The binder covers a patch of an exosome protein from a Candidatus Bathyarchaeota archaeon, made up of an exposed strand, its neighbouring strand, part of a helix and a nearby loop. The surface mixes nonpolar side chains with lysines.

Target sequence: MSFQERNEISPFLIEVSVIAHATENLKKVKKAVLNILPQEDQASASFSIQALKGHHGNPIFMIKTNLKNLSRNFLDFLFKALSTEDKNKLFNEINNHIDKECNLYVRLDKQAAFIGEARIKQEDPIRIRMKFKNWKRSKLLKTLQELLKNEEILRSSFKA

Starting design, a 67-residue minibinder: QEIYEMTVKEFFRLLDWRKENPNSTVEEFMKIREELVQARKAGEVPDDGEKIQISEENLLSHYKQYQ

The predicted pose of the binder on its target:
């Protein structure tokens, strides 16, 4: 995989969503989402909040935002924010995170996000979906794995 | 399908009202929702809550569970 291919990877769509349960503060849940976004995306974030009925009849709230900046900047930010342990887990399990339509799914801990930390968690997550167009799934998978392992690219993103 | 906007406080107050009024009709339920919203818009209560959207289907689903 070439260095040029890594530098040209940009999502077509970035959707961030989260469920707020009836006992949770919507403002705090929105803050948790904002905390795992680059600062420029925080300033321009627009949220929709839909009230739904949970499985047991309780109210739940679906909070969604689509990022306006569709460069690789968010991908670099997210991969840099993950701990070494979480990057290794995502690397090893990447096949389970990319669907046939080339969406990459990452699920983050809501509580960790509220204090500004990106931690992978499967239950009750902040759900990130990044769609990539004009990619073969196998090539996308390999390219994302290289980004997860390439300390040079991640270190350069921190310097910016 | 109709989409309604209200605050989180209005939504939970409406559900509390429904629990206290188990024999109420859909029409009464929807009237209470409107009265709660209009009180806020008229300045009778603070307008400082998070706004939510709820479909008519989901709103009526909540109504029906307290029959």
């Amino acid at each position: 995989m070439s260095f040029q291919e890594r530098n040209e990877i940009s999502p077509f769509l970035i959707e961030v969503s989260v469920i707020a349960h009836a006992t949770e503060n919507l403002k705090k849940v929105k803050k948790a989402v904002l905390n795992i976004l680059p600062q420029e995306d925080q300033a321009s974030a627009s949220f929709s909040i839909q009230a739904l009925k949970g499985h047991h009849g309780n109210p739940i709230f679906m909070i969604k935002t689509n990022l306006k900046n569709l460069s690789r900047n968010f991908l670099d930010f997210l991969f840099k924010a993950l701990s070494t342990e979480d990057k290794n887990k995502l690397f090893n399990e990447i096949n389970n995170h990319i669907d046939k339509e080339c969406n990459l799914y990452v699920r983050l801990d809501k509580q960790a996000a509220f204090i500004g930390e990106a931690r992978i968690k499967q239950e009750d997550p902040i759900r990130i979906r990044m769609k990539f167009k004009n990619w073969k799934r196998s090539k996308l998978l390999k390219t994302l794995q290289e980004l997860l392992k390439n300390e040079e690219i991640l270190r350069s993103s921190f310097k910016a | 399908q109709e989409i309604y906007e209200m605050t989180v406080k209005e939504f939970f107050r409406l559900l509390d009202w429904r629990k206290e009024n188990p024999n109420s009709t859909v029409e009464e339920f929807m009237k209470i929702r409107e009265e709660l919203v209009q009180a806020r818009k008229a300045g009778e209560v603070p307008d400082d809550g998070e706004k939510i959207q709820i479909s008519e289907e989901n709103l009526l689903s909540h109504y029906k569970q307290y029959q």

All structures and outcomes here come from computation, and none from experiment.

At the start, the binder's first helix lies against target Pro59 and Phe61. Its second strand pairs with the target's backbone at Ile49 and Ala51, while binder Ile52 touches target Ile49 and Phe61. Its third helix runs past target Leu52, Lys53 and Gly57. Every edit below is made in the binder.

In round 1, what happens with p.Phe11Glu and p.Ile54Leu? Phe11, in the first helix, rests on target Pro59 and Phe61, and Ile54, in the pairing strand, touches target Ala51.

Prediction: The variant binds far worse, and no reliable pose emerges. A charge on a nonpolar patch is probably costly, although the strand edit may contribute too.

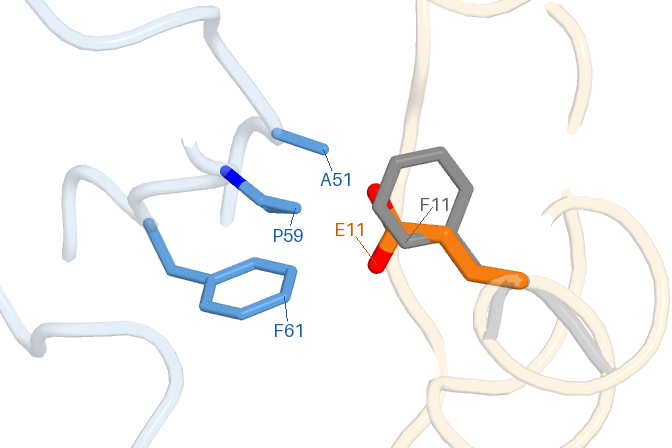
The edit p.Phe11Glu, overlaid on the earlier pose near target Ala51, Pro59 and Phe61, with the old side chain gray, the new one orange and target residues blue. Throughout, dashed lines are the polar contacts of just the one model drawn; the discussion ignores those that don't recur across predictions.

Round 2 makes p.His62Phe in the third helix, where the histidine touches target Lys53 and Pro59. How does the design fare?

Prediction: It binds far better and becomes the best design so far. Phe62 keeps those contacts and reaches target Leu52, from which binder Asn58 eases away. Binder Ser61 gains a backbone hydrogen bond to target Lys53. A nonpolar ring likely suits the leucine, proline and lysine stem better than polar histidine does.

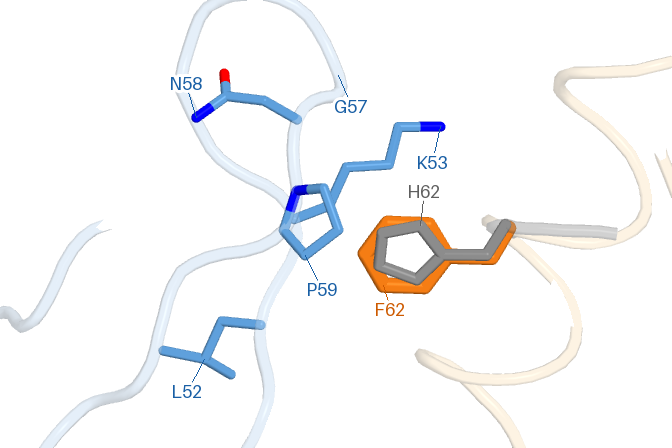
The edit p.His62Phe beside target Leu52, Lys53 and Pro59.

What follows from p.Val45Glu and p.Gln53Ser in round 3? Val45 sits in a loop without lasting target contact, while Gln53 pairs through its backbone with target Ile49 and Ala51.

Prediction: Binding is far worse. The pairing survives and Glu45 stays clear of the target, but binder Phe12 loses target Ala22, and hydrogen bonds from binder Ser61 and Gln65 to target Lys53 disappear. Serine may support the strand less well, though neither edit is tested alone.

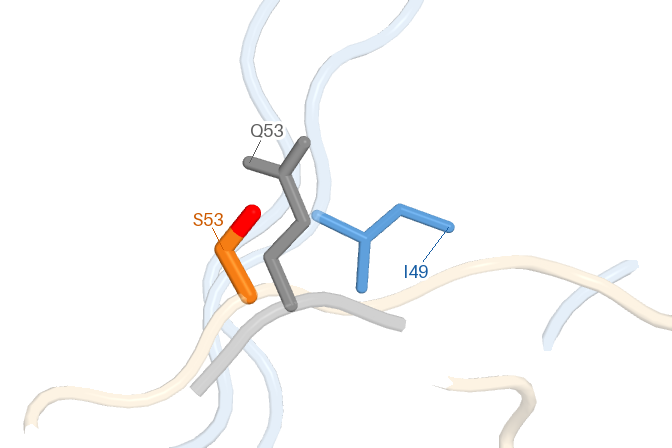
The edit p.Gln53Ser beside target Ile49.

Round 4 combines p.Phe12Val and p.Phe62Asn. Phe12, in the first helix, contacts target Ala22, Pro59 and Phe61, and Phe62 covers target Leu52, Lys53 and Pro59. What is the effect?

Prediction: This design binds far worse and cannot be placed with confidence. Both replacements are smaller and presumably leave nonpolar surface uncovered.

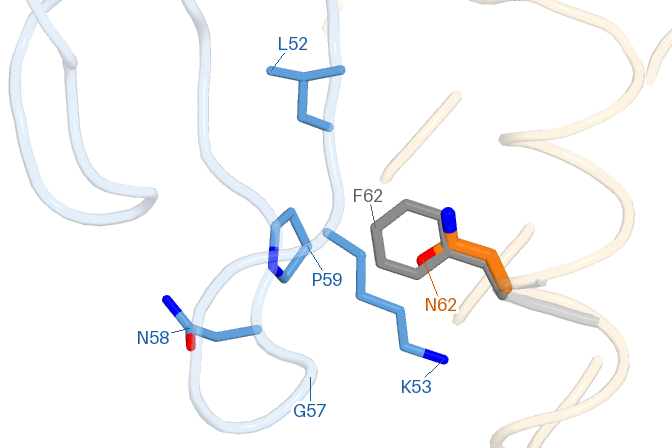
The edit p.Phe62Asn, overlaid on the earlier pose near target Leu52, Lys53 and Pro59.

How do p.Leu15Arg and p.Glu50Ala fare in round 5? Leu15, in the first helix, only grazes target Pro59. Glu50, in a loop, leans on target Leu26 and forms a salt bridge with target Lys30.

Prediction: Together they bind far worse. Arg15 still grazes the proline, but Ala50 has no salt bridge and scarcely reaches Leu26, and binder Phe12 loses target Ala22. The missing charge pair is a plausible cause, but the arginine could matter as well.

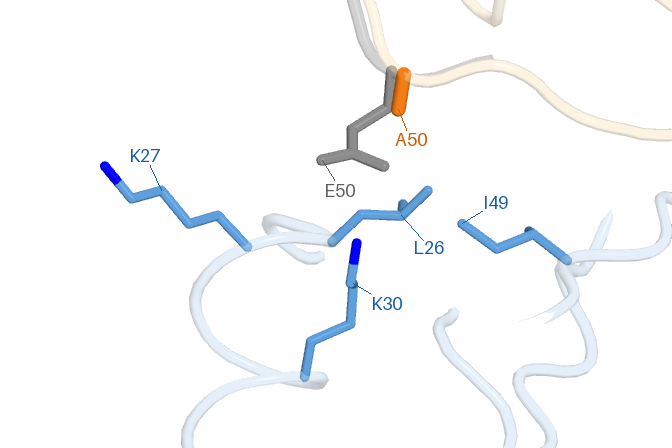
The edit p.Glu50Ala beside target Leu26 and Lys30.

Round 6 tries p.Phe62Val alone, replacing the ring that lies on target Leu52, Lys53 and Pro59. What does this do?

Prediction: The variant binds far worse, with no dependable pose. Valine is nonpolar, but it is probably too short to span this site, and its branching is less suited to a helix.

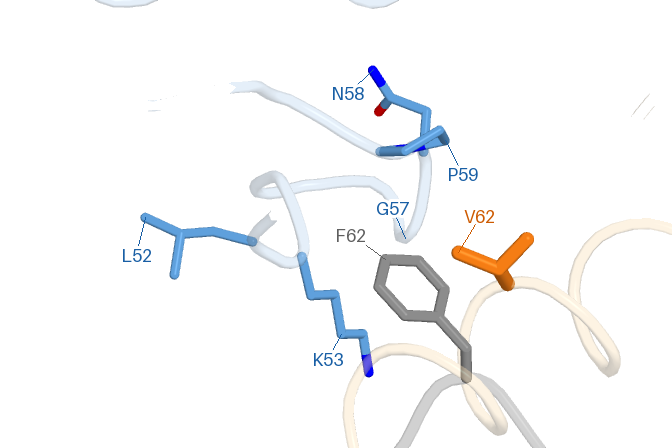
The edit p.Phe62Val beside target Leu52, Lys53 and Pro59.

What about p.Phe62Pro with p.Gln65Asn in round 7? Phe62 has the same partners as before. Gln65, a turn further along the helix, hydrogen-bonds to target Lys53 and to the backbone of target Gly57, against which it also rests.

Prediction: Binding is far worse, and the binder's position is uncertain. Proline removes the aromatic ring and may distort the helix, while the shorter asparagine's share is unknown.

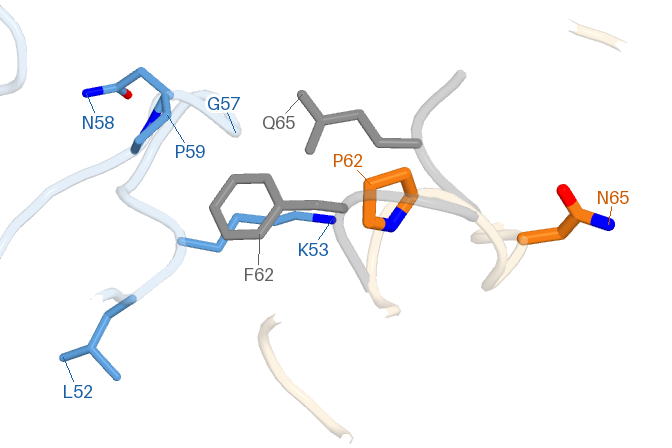
The edits p.Phe62Pro and p.Gln65Asn, overlaid on the earlier pose near target Lys53, Gly57 and Pro59.

Round 8 makes p.Leu15Asn, at the leucine that brushes target Pro59. What is the result?

Prediction: It binds far worse. Asn15 has no steady target contact, binder Ser61 loses its backbone hydrogen bond to target Lys53, and binder Gln65 stops resting on target Gly57. The leucine's own faint contact hardly explains so large a change, so it may help hold the binder's helices in position.

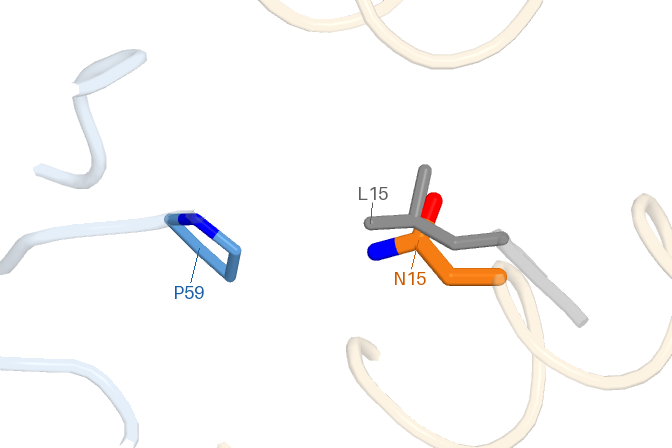
The edit p.Leu15Asn beside target Pro59.

In round 9, how do p.Ile54Thr and p.Phe62Tyr affect binding? Ile54 touches target Ala51, and Phe62 sits over target Leu52, Lys53 and Pro59.

Prediction: The pair binds far worse. Thr54 hydrogen-bonds to the backbone of target Ala51, as does binder Asn58, and binder Phe11 now touches that alanine. Tyr62 keeps Lys53 and Pro59 but trades packing against Leu52 for a hydrogen bond to its backbone. The new bonds may not repay the cost of burying polar groups, though the two edits cannot be separated.

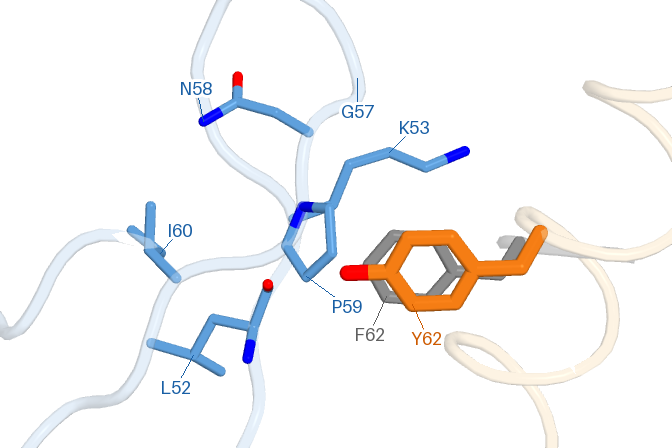
The edit p.Phe62Tyr beside target Leu52, Lys53 and Pro59.

Round 10 introduces p.Gln65Glu, where the glutamine hydrogen-bonds to target Lys53 and both touches and hydrogen-bonds to target Gly57. What changes?

Prediction: The design binds worse. Glu65 forms a salt bridge with Lys53 but gives up Gly57, and binder Ser61 loses its backbone hydrogen bond to the lysine. Unlike glutamine, glutamate cannot donate a hydrogen bond to a backbone carbonyl, which may explain the loss.

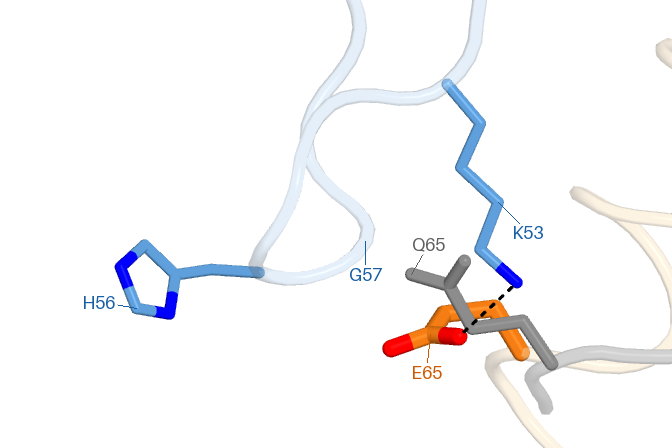
The edit p.Gln65Glu beside target Lys53, His56 and Gly57.

What does p.Phe62Arg do in round 11, in place of the ring on target Leu52, Lys53 and Pro59?

Prediction: It binds far worse, and no trustworthy pose is found. Arginine is large, but it brings positive charge next to a lysine and probably covers the nonpolar surface poorly.

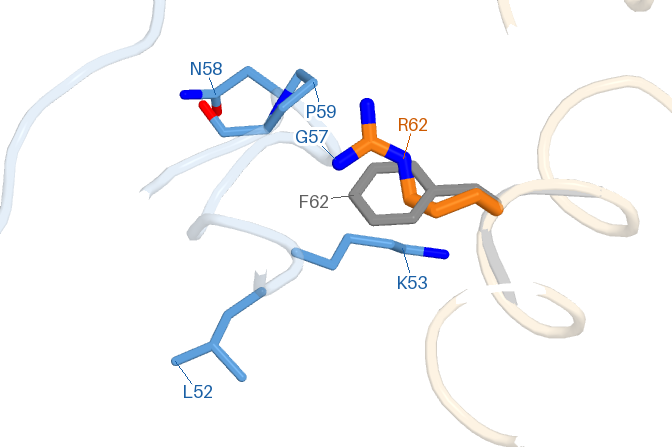
The edit p.Phe62Arg, overlaid on the earlier pose near target Leu52, Lys53 and Pro59.

Round 12 tests p.Phe12Tyr, adding a hydroxyl to the ring that meets target Ala22, Pro59 and Phe61. How does it compare with the best design so far?

Prediction: Binding is worse. Tyr12 keeps Pro59 and Phe61 but loses Ala22, and binder Gln65 no longer hydrogen-bonds to target Lys53. The hydroxyl may fit poorly beside the alanine and nudge the ring aside.

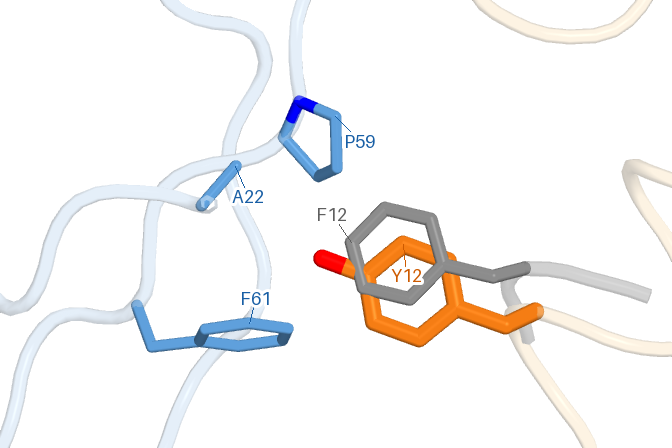
The edit p.Phe12Tyr beside target Ala22, Pro59 and Phe61.

What comes of p.Gln53Thr and p.Asn58Ile in round 13? Gln53 makes the backbone pairing with target Ile49 and Ala51. Binder Asn58, in the third helix, only skims target Gln50, Ala51 and Leu52.

Prediction: The variant binds better and takes over as the best design so far. Thr53 keeps the pairing and adds a hydrogen bond to the backbone of Ile49. Ile58 settles against target Leu52, and binder Phe62 gains contact with the target's Asn58. Threonine's preference for strands and isoleucine's nonpolar bulk could each help, but the gain belongs to the pair.

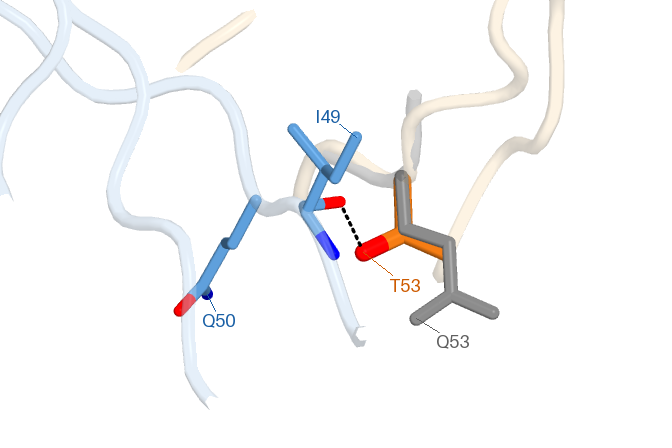
The edit p.Gln53Thr beside target Ile49 and Gln50.

Round 14 applies p.Phe62Leu and p.Gln65Asn to that design. Phe62 now touches target Leu52, Lys53, Asn58 and Pro59, while Gln65 bridges target Lys53 and Gly57. What is the outcome?

Prediction: This combination binds worse. Leu62 retains only Lys53, and Asn65 keeps the hydrogen bonds but no longer nestles against Gly57. Binder Phe11 gains target Ala51, while binder Phe12 loses target Pro59. The two smaller side chains probably cover too little of the surface.

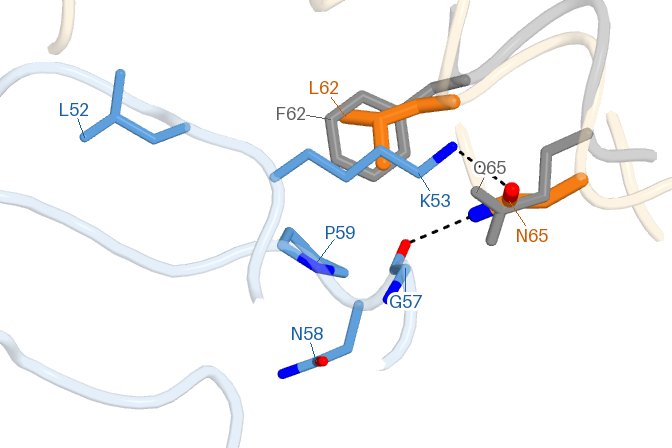
The edits p.Phe62Leu and p.Gln65Asn beside target Leu52, Lys53, Gly57 and Pro59.

In round 15, what happens when p.Phe12Met replaces the ring contacting target Ala22, Pro59 and Phe61?

Prediction: The design binds far worse, without a well-defined pose. Flexible methionine likely cannot match a flat ring against the proline and phenylalanine, which would also explain why tyrosine costs less here.

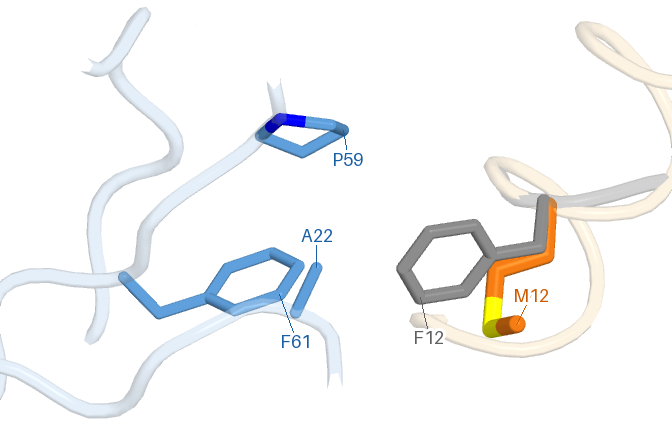
The edit p.Phe12Met, overlaid on the earlier pose near target Ala22, Pro59 and Phe61.

Round 16 pairs p.Asn23Gly, in a loop, with p.Arg33Met, in the second helix. Neither original residue has lasting contact with the target. How does the design respond?

Prediction: It binds far worse. The new residues make no steady contact either, yet the pose shifts. Binder Phe11 loses target Phe61, binder Glu50 stops leaning on target Leu26, and binder Gln65 loses its hydrogen bond to target Lys53. Direct contacts do not explain the shift, which may reflect a change in the binder's own fold.

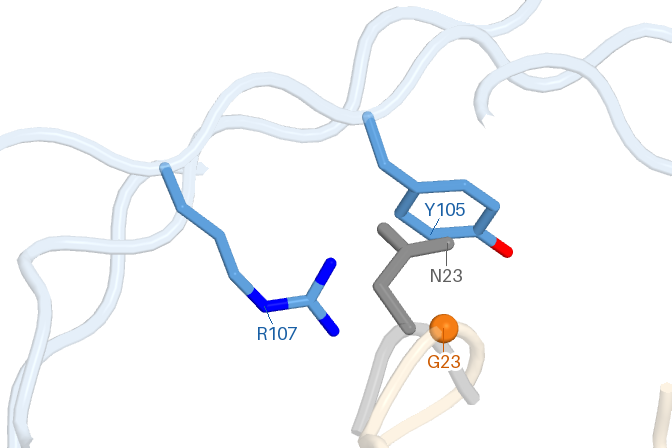
The edit p.Asn23Gly, with the old binder overlaid on the new pose, near target Tyr105 and Arg107.

The best design overall comes from round 13 and carries p.Gln53Thr, p.Asn58Ile and p.His62Phe. It is predicted to bind far better than the starting design, with a confidently modelled interface.

Final sequence: QEIYEMTVKEFFRLLDWRKENPNSTVEEFMKIREELVQARKAGEVPDDGEKITISEEILLSFYKQYQ

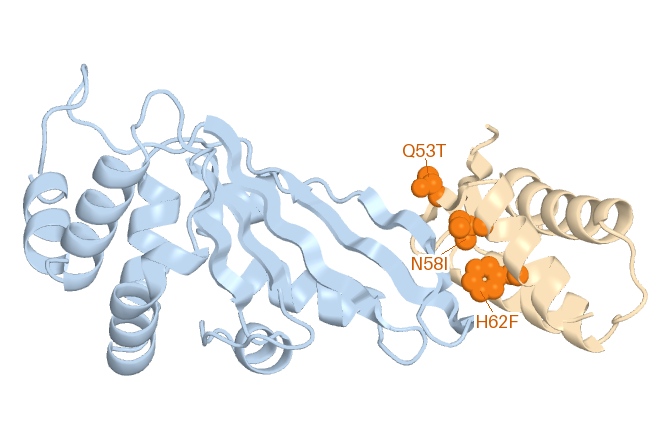
The final complex, with the target pale blue, the binder pale orange and the side chains that differ from the start as orange spheres.

On this target, the predictions favor a binder that covers the nonpolar patch around target Pro59 with aromatic rings. Phenylalanine outperforms every alternative tried at binder positions 12 and 62, and binder Phe11 shares the patch. Alongside it, they favor a strand paired with target Ile49 and Ala51, with binder Thr53 flanked by Ile52 and Ile54, together with binder Ile58 against target Leu52. Support for positions 11, 53, 54 and 58 comes only from paired edits, and Ile52 is untested.

At the rim, the predictions favor neutral glutamine at binder position 65 to link target Lys53 and Gly57, and leucine at position 15 despite its faint contact. Less certainly, they favor binder Glu50 opposite target Lys30. They argue against smaller, flexible or charged replacements for the rings, against trading nonpolar packing for extra hydrogen bonds, and against assuming that residues away from the interface can be changed freely.